Researcher: The site on this target, the addiction module toxin RelE from an unclassified Spirochaetota bacterium, combines an exposed strand edge with greasy helical surface bordered by charges. How does a minibinder satisfy all three?

Target: MMYHIEIENRCLKELKRLDKKILRKAVDIIENQIALDPYNAKHLTGPYKGMYSYRYGDYRIIYEIIEKRITIIVLRIGHRKNVYDGL

Starting binder: ALVRVQDRDGNYVDVVVESGDAKAVLFRAWGSVRIIISDPETGEVYLDVRVSHRPEEETERTFRIDNGDRATVTVWQVDADTPPTFVDIEIVNQ

Modelled complex:
């Protein structure tokens, strides 16, 4: 099953600031990994329970799954050191 | 409001954007997208337009929609060769 991809405004701004190589990889991951198998990533715990983290290199893509609408909400993208700030 | 982003083949994605808010979708379309904004409860169409874009360029268009709000549609893609198209819809009160 293929999920639709919504991107929160903060995440869109983060995507626009990425180096193009990192951005292309992120988009490939969102379309070809996350959208097809969204539960195959780290399910976060504690204050981030209900969110998922997909890791590639030093970067993370943080998202939620809205099963009712078959939709992935991409919340954040960024370097592992700061992607959780302000979640 | 219900926003439909549609390609020339009739494939589409729907996203709900409330007044005062903005959402983006990842939607692959070559050259242009059709944007249909409607009332999610009644189906009344507020806007039905086509927004063209060029590779490596960001295209922003602002429309007055029939419910009195304004919609700003921004379309951009990463590069010319393998574009995912990002479509951002912002709806502003008034």
């Amino acid at each position: 099953m293929m999920y639709h991809i919504e991107i929160e405004n903060r995440c869109l701004k983060e995507l626009k600031r990425l180096d193009k190589k990192i951005l292309r990889k992120a988009v490939d991951i969102i379309e070809n990994q996350i959208a097809l198998d969204p539960y195959n990533a780290k399910h976060l715990t504690g204050p981030y329970k209900g969110m998922y983290s997909y890791r590639y290199g030093d970067y993370r893509i943080i998202y939620e799954i809205i099963e009712k609408r078959i939709t992935i909400i991409v919340l954040r993208i960024g370097h592992r050191k700061n992607v959780y700030d302000g979640l | 409001a219900l926003v439909r982003v549609q390609d020339r083949d009739g494939n589409y994605v729907d996203v709900v954007v409330e007044s005062g808010d903005a959402k983006a979708v990842l939607f692959r379309a070559w050259g242009s997208v059709r944007i249909i904004i409607s009332d999610p409860e009644t189906g009344e169409v507020y806007l039905d337009v086509r927004v063209s874009h060029r590779p490596e360029e960001e295209t922003e268009r602002t429309f007055r929609i029939d419910n009195g709000d304004r919609a700003t549609v921004t379309v951009w893609q990463v590069d010319a060769d393998t574009p995912p198209t990002f479509v951002d819809i912002e709806i502003v009160n008034q």

Modeller: The starting binder pairs a strand with that edge, lays nonpolar side chains against the helices and forms salt bridges around them. Every structure and outcome here is a model's prediction, untested by experiment.

Researcher: Should the V78D candidate bind worse than the starting design?

Modeller: Yes, it is predicted to bind far worse. The binder's loop residue Val78 rests against target Leu23, and with aspartate there, no reliable complex emerges. The likely cost is pressing a charge against a nonpolar surface.

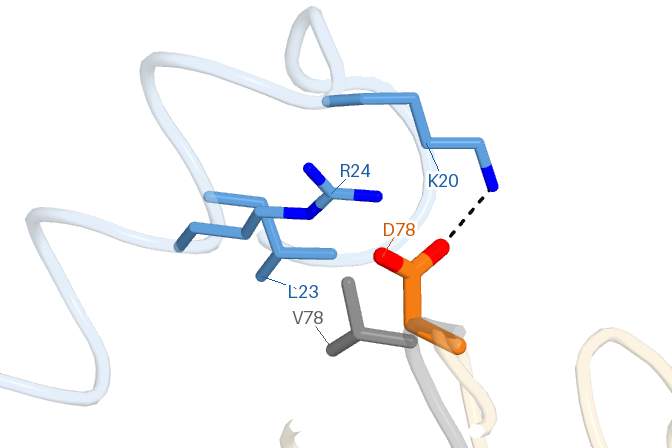
V78D beside target Lys20, Leu23 and Arg24, with the old side chain gray, the new one orange and target residues blue. Throughout, dashed lines are the polar contacts of just the one model drawn; the text counts only contacts that most of the models share.

Researcher: Could V78F give the binder a tighter hold?

Modeller: Yes, a tighter hold is predicted. Where valine reaches only target Leu23, phenylalanine also meets Arg24 and Val27. The broad ring probably covers more greasy surface, including the hydrocarbon stem of the arginine. This becomes the running best.

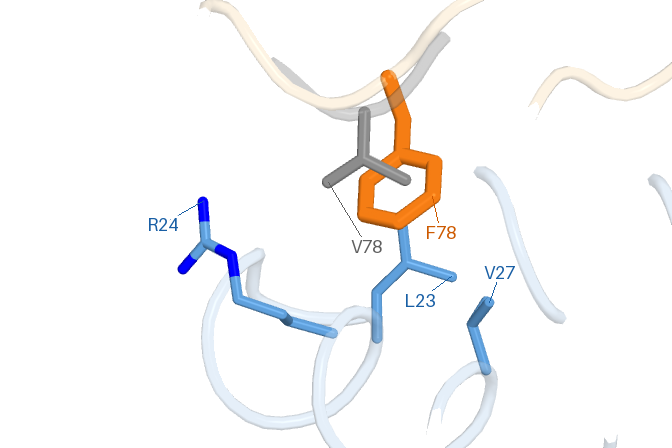
V78F with target Leu23, Arg24 and Val27.

Researcher: Where does S52P+E57R land relative to the running best?

Modeller: Above it in the predictions, so both mutations are carried forward. Neither binder loop position touches the target steadily, before or after, so contacts don't explain the gain. Proline may stiffen the loop, but neither change can be credited alone.

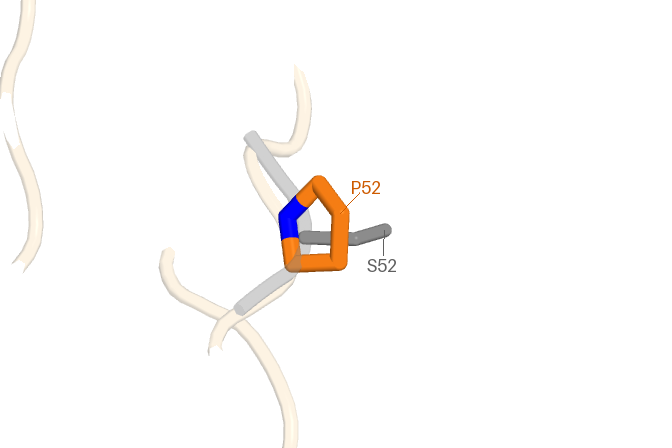
S52P, with no target residue close enough to draw.

Researcher: Should A24P bind worse than the running best?

Modeller: Yes, far worse by prediction. Binder Ala24, in the third strand, makes a backbone hydrogen bond with target Ile7, and the mutant has no dependable docked position. Proline lacks an amide hydrogen and restricts the backbone, which probably spoils the strand pairing.

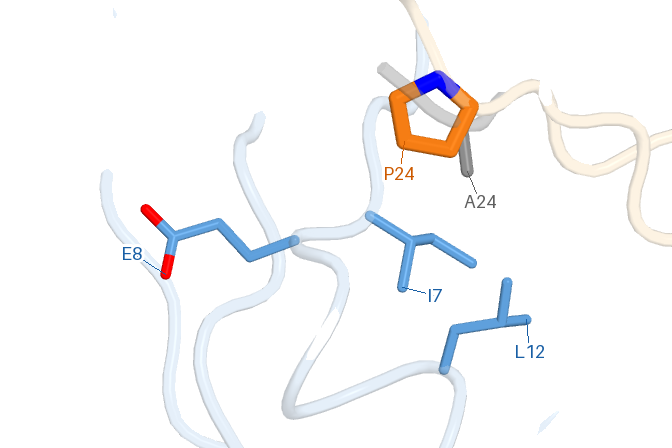
A24P near target Ile7, Glu8 and Leu12.

Researcher: Could L26A+F78L tighten the hold?

Modeller: No, the modelled hold is far looser. Binder Leu26, in the pairing strand, touches target Ile5, Val27, Ile30 and Glu31; alanine keeps only the packing and backbone bond with Ile5. Binder Leu78 retains target Leu23 and Arg24 but misses Val27.

Elsewhere, binder Glu56 and Glu58 lose their salt bridges to target Lys20 and Lys16, and binder Trp76 leaves target Leu12. Binder Ala24 picks up that leucine and Asp88 bridges to target Lys16, apparently without compensating. Thinner nonpolar packing is the likely problem, though the two mutations can't be separated.

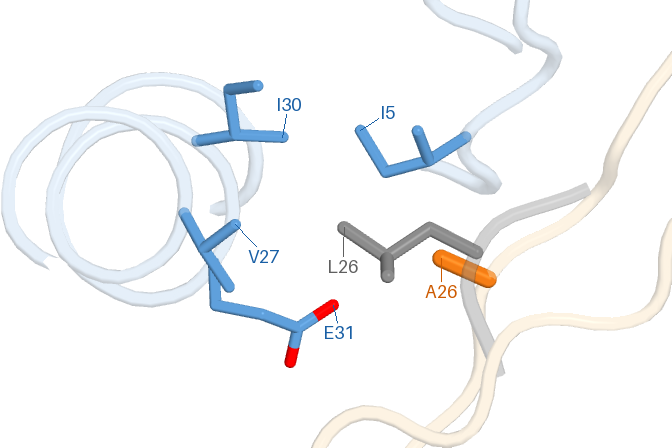
L26A with target Ile5, Val27, Ile30 and Glu31.

Researcher: Where does D79E land?

Modeller: On par in the predictions, so it isn't kept. Either acid at this binder loop position lies against target Arg24 and forms a salt bridge with it, so the extra length seems to add little. Binder Leu26 loses touch with target Ile30, at no evident cost.

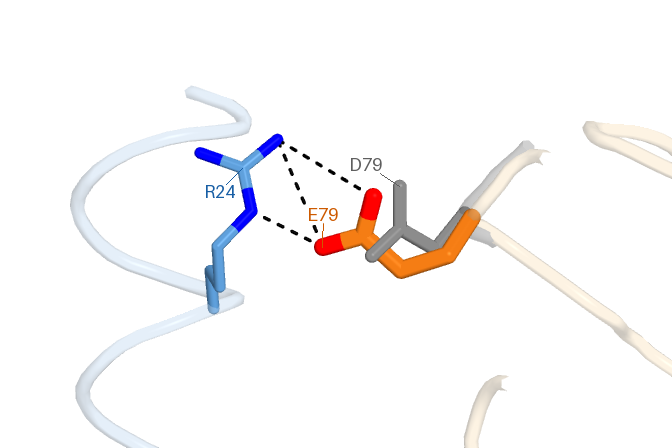
D79E with target Arg24.

Researcher: Should W76F+F78V bind worse than the running best?

Modeller: Yes, it is expected to bind far worse. Binder Trp76, in the seventh strand, spans target Leu12, Leu15, Lys16 and Leu23, while phenylalanine reaches only Lys16. Binder Val78 keeps target Leu23 and Arg24 but gives up Val27. Shrinking both probably leaves the helices poorly covered. Valine is already the less favored choice at 78, so the tryptophan's share is uncertain.

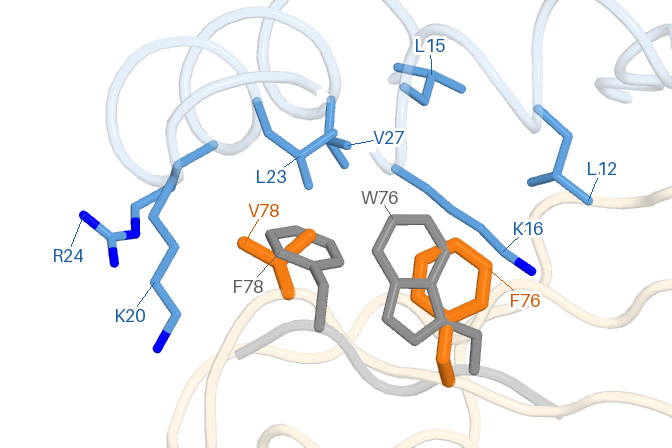
W76F+F78V with target Leu12, Leu15, Lys16, Lys20, Leu23, Arg24 and Val27.

Researcher: Could P84S give a tighter hold?

Modeller: Yes, the computed hold is tighter. Binder Pro84, in the eighth strand, touches target Val27 in the starting design but has no steady partner in the running best. Serine's hydroxyl makes a hydrogen bond with target Glu31, plausibly putting an idle position to use. Binder Leu26 also gains target Ile7, while binder Trp76 loses target Leu15. This is the new running best.

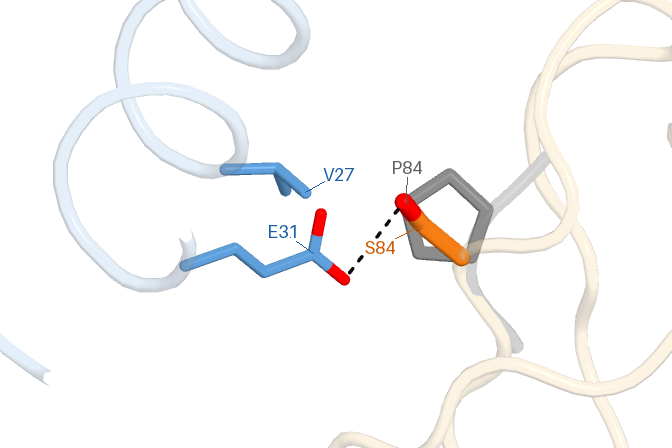
P84S with target Val27 and Glu31.

Researcher: With that serine in place, where does D79E land?

Modeller: Level with the running best, by prediction. Glutamate keeps the salt bridge to target Arg24 and adds packing against it, and binder Trp76 regains target Leu15. The charge pairing is unchanged, which may be why aspartate serves equally well. It stays.

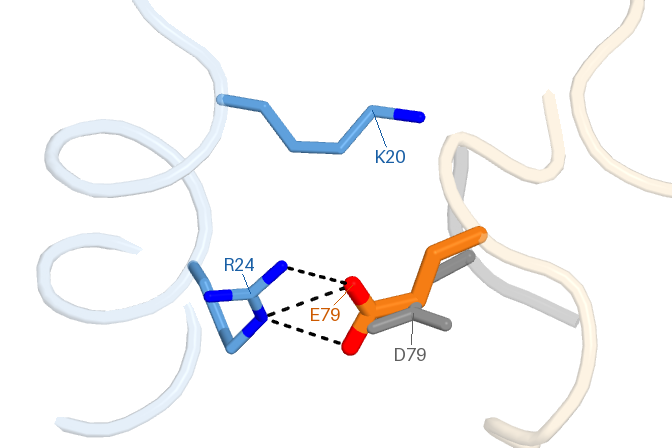
D79E with target Lys20 and Arg24.

Researcher: Should D14E bind worse?

Modeller: No, predicted binding is about the same. Neither acid at this position in the binder's second strand engages the target consistently, and the charge is conserved. The mutation is left out.

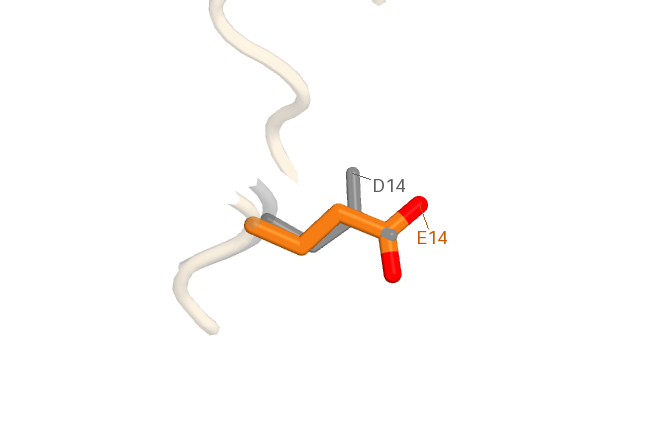
D14E, with no target residue near enough to show.

Researcher: Could V25P strengthen the grip?

Modeller: No, a far weaker grip is predicted. Binder Val25 only grazes target Ile5, Glu6 and Ile7, and proline grazes just the first two. But its neighbor Leu26 loses target Ile7, Val27 and Ile30. Position 25 lies between the two binder residues that pair with the target's backbone, so proline probably distorts the strand and displaces the leucine. A position can matter while hardly touching the target.

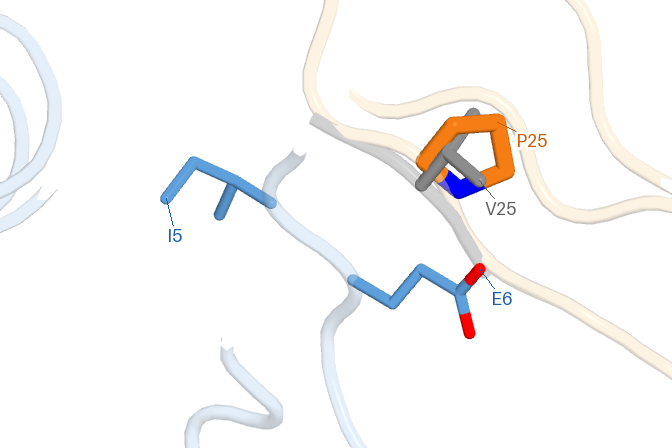
V25P beside target Ile5 and Glu6.

Researcher: Where does D81N land?

Modeller: On par, as modelled, and it isn't adopted. This binder loop position has no lasting target contact with or without its charge. Binder Trp76 picks up target Leu15, with no apparent benefit.

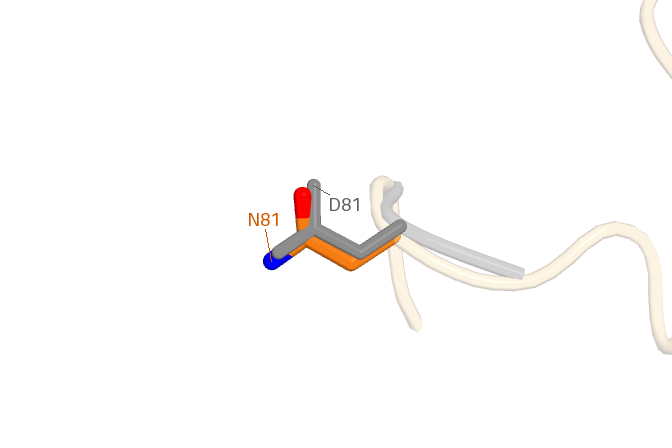
D81N, with no target residue within drawing range.

Researcher: Should A22S bind worse than the running best?

Modeller: No, it should bind about equally in the model. Binder Ala22, in the third strand, has no regular partner, whereas serine makes a hydrogen bond with target Asn9. A bond at the rim may merely replace one with water. Alanine stays.

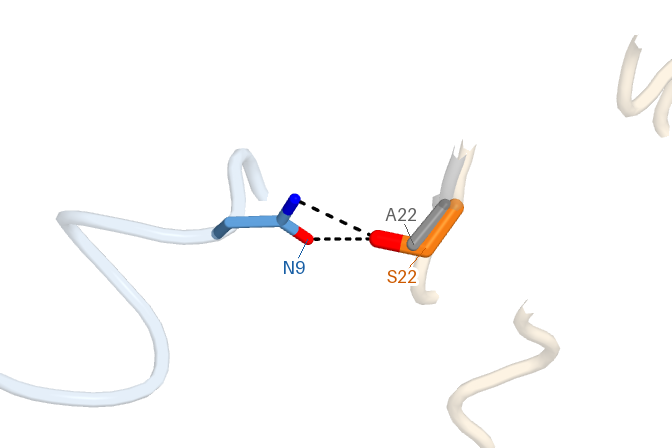
A22S with target Asn9.

Researcher: Could F78N tighten the hold?

Modeller: No, the predicted hold is far looser. Binder Phe78 covers target Leu23, Arg24 and Val27, and with asparagine the binder finds no convincing placement. Since a neutral amide fares badly like aspartate, the trouble seems to be a small polar group on a greasy patch, charged or not.

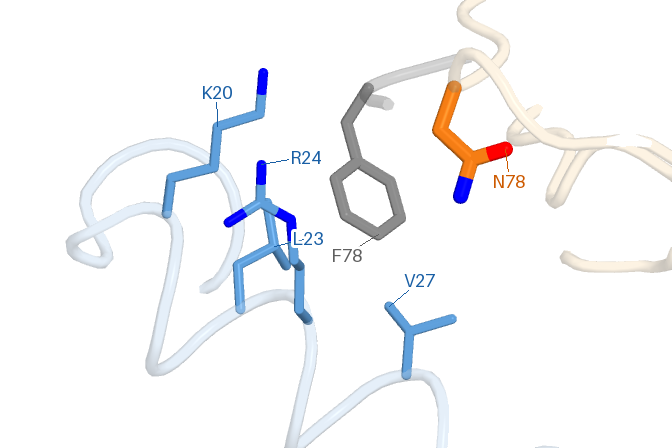
F78N laid onto the earlier design's pose, with target Lys20, Leu23, Arg24 and Val27.

Researcher: Where does E56D+F86W land?

Modeller: Far below the running best in the predictions. Binder Glu56, in a loop, pairs with target Lys20, and binder Phe86, in the eighth strand, nestles among target Ile7, Leu12, Leu15 and Val27. The double mutant yields no trustworthy complex. The shorter acid could fall short or the larger ring could crowd its pocket; this candidate alone can't say which.

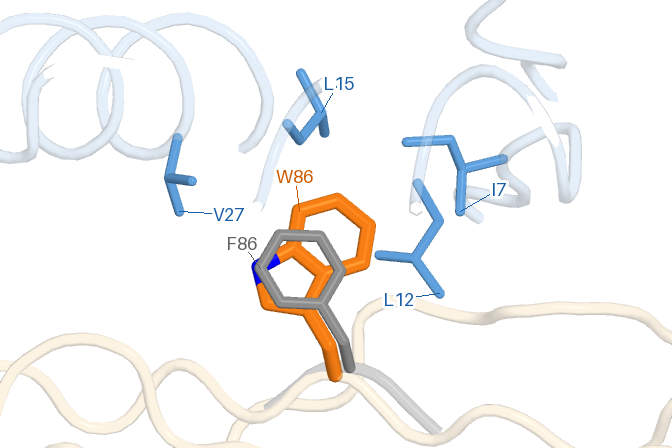
F86W with target Ile7, Leu12, Leu15 and Val27.

Researcher: Should E56D alone bind worse?

Modeller: No, expected binding is about the same, and it isn't kept. Aspartate still forms the salt bridge with target Lys20, whose flexible side chain presumably adjusts. That points to F86W as the main liability in the pair, probably because tryptophan is too bulky there.

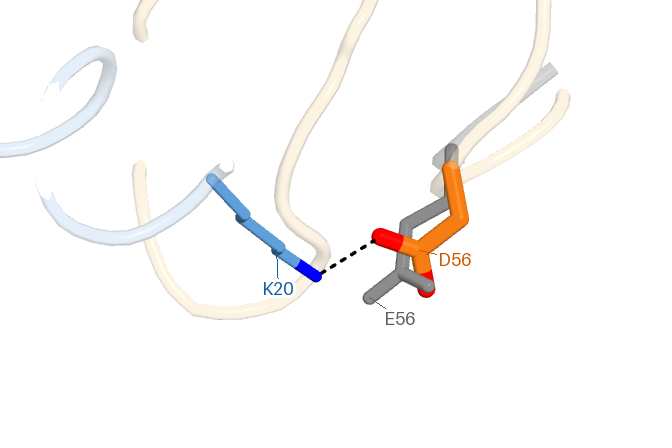
E56D with target Lys20.

Researcher: Could A22E give a tighter hold?

Modeller: No, the modelled hold stays similar. Glutamate rests against target Asn9, a contact binder Ala22 lacks. As with serine, reaching this polar residue seems to earn little, and the running best stands.

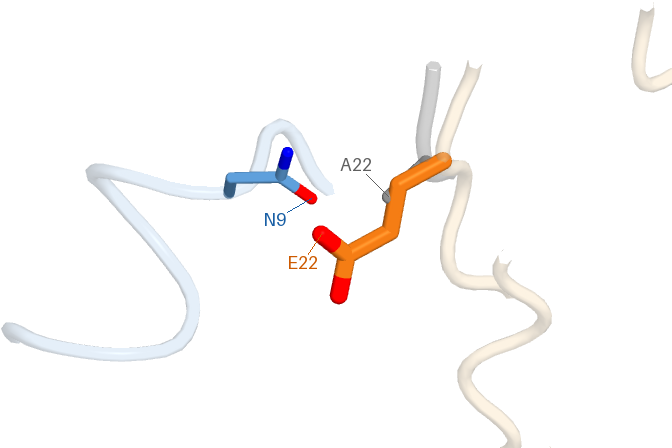
A22E with target Asn9.

Researcher: Where does N67S+D79E land?

Modeller: On par by prediction, so neither is carried forward. Binder loop position 67 makes no stable target contact with either side chain. Binder Glu79 keeps the bridge to target Arg24 and adds packing against it and Lys20, while binder Leu26 loses target Val27. Those shifts may offset each other, or simply matter little.

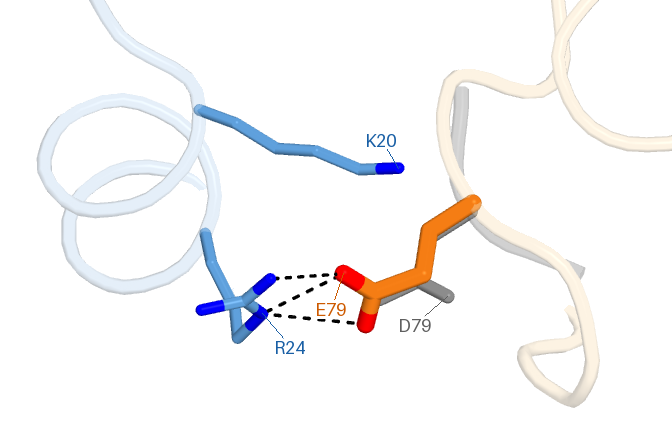
D79E with target Lys20 and Arg24.

Researcher: Which design comes out best overall?

Modeller: The one carrying S52P+E57R+V78F+P84S. It is predicted to bind far better than the start, with a confidently modelled interface.

Final binder: ALVRVQDRDGNYVDVVVESGDAKAVLFRAWGSVRIIISDPETGEVYLDVRVPHRPERETERTFRIDNGDRATVTVWQFDADTPSTFVDIEIVNQ

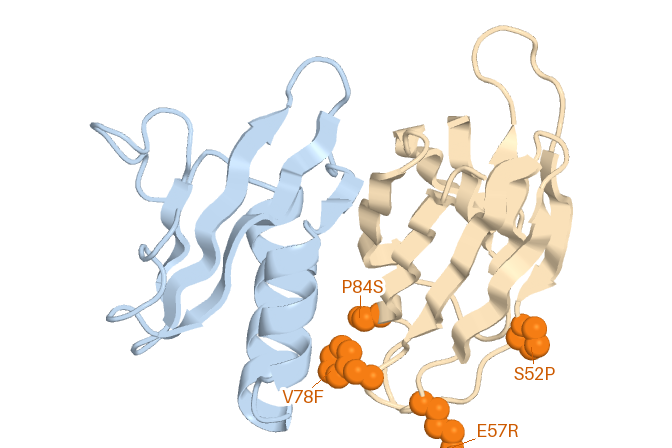
The whole final complex, with the target pale blue, the binder pale orange and side chains that differ from the start as orange spheres.

Researcher: So what does this target want from a binder?

Modeller: The predictions favor an undistorted strand, with binder Ala24 and Leu26 pairing their backbones with target Ile7 and Ile5. Beside it they favor large nonpolar side chains fitted to the helices: binder Phe78 over target Leu23, Arg24 and Val27, and Phe86 among target Ile7, Leu12, Leu15 and Val27. Binder Leu26 and Trp76 appear to complete that core, though each is changed only alongside position 78.

At the border, they favor a small hydrogen bond donor, binder Ser84, facing target Glu31, which also pairs with binder Arg28. Binder acids at 56, 58 and 79 meet target Lys20, Lys16 and Arg24, and either acid serves at 56 and 79. Binder Pro52 and Arg57 are favored together, for unexplained reasons.

The predictions argue against proline at binder positions 24 and 25, small polar residues at 78, shrinking the core side chains and, most likely, tryptophan at 86.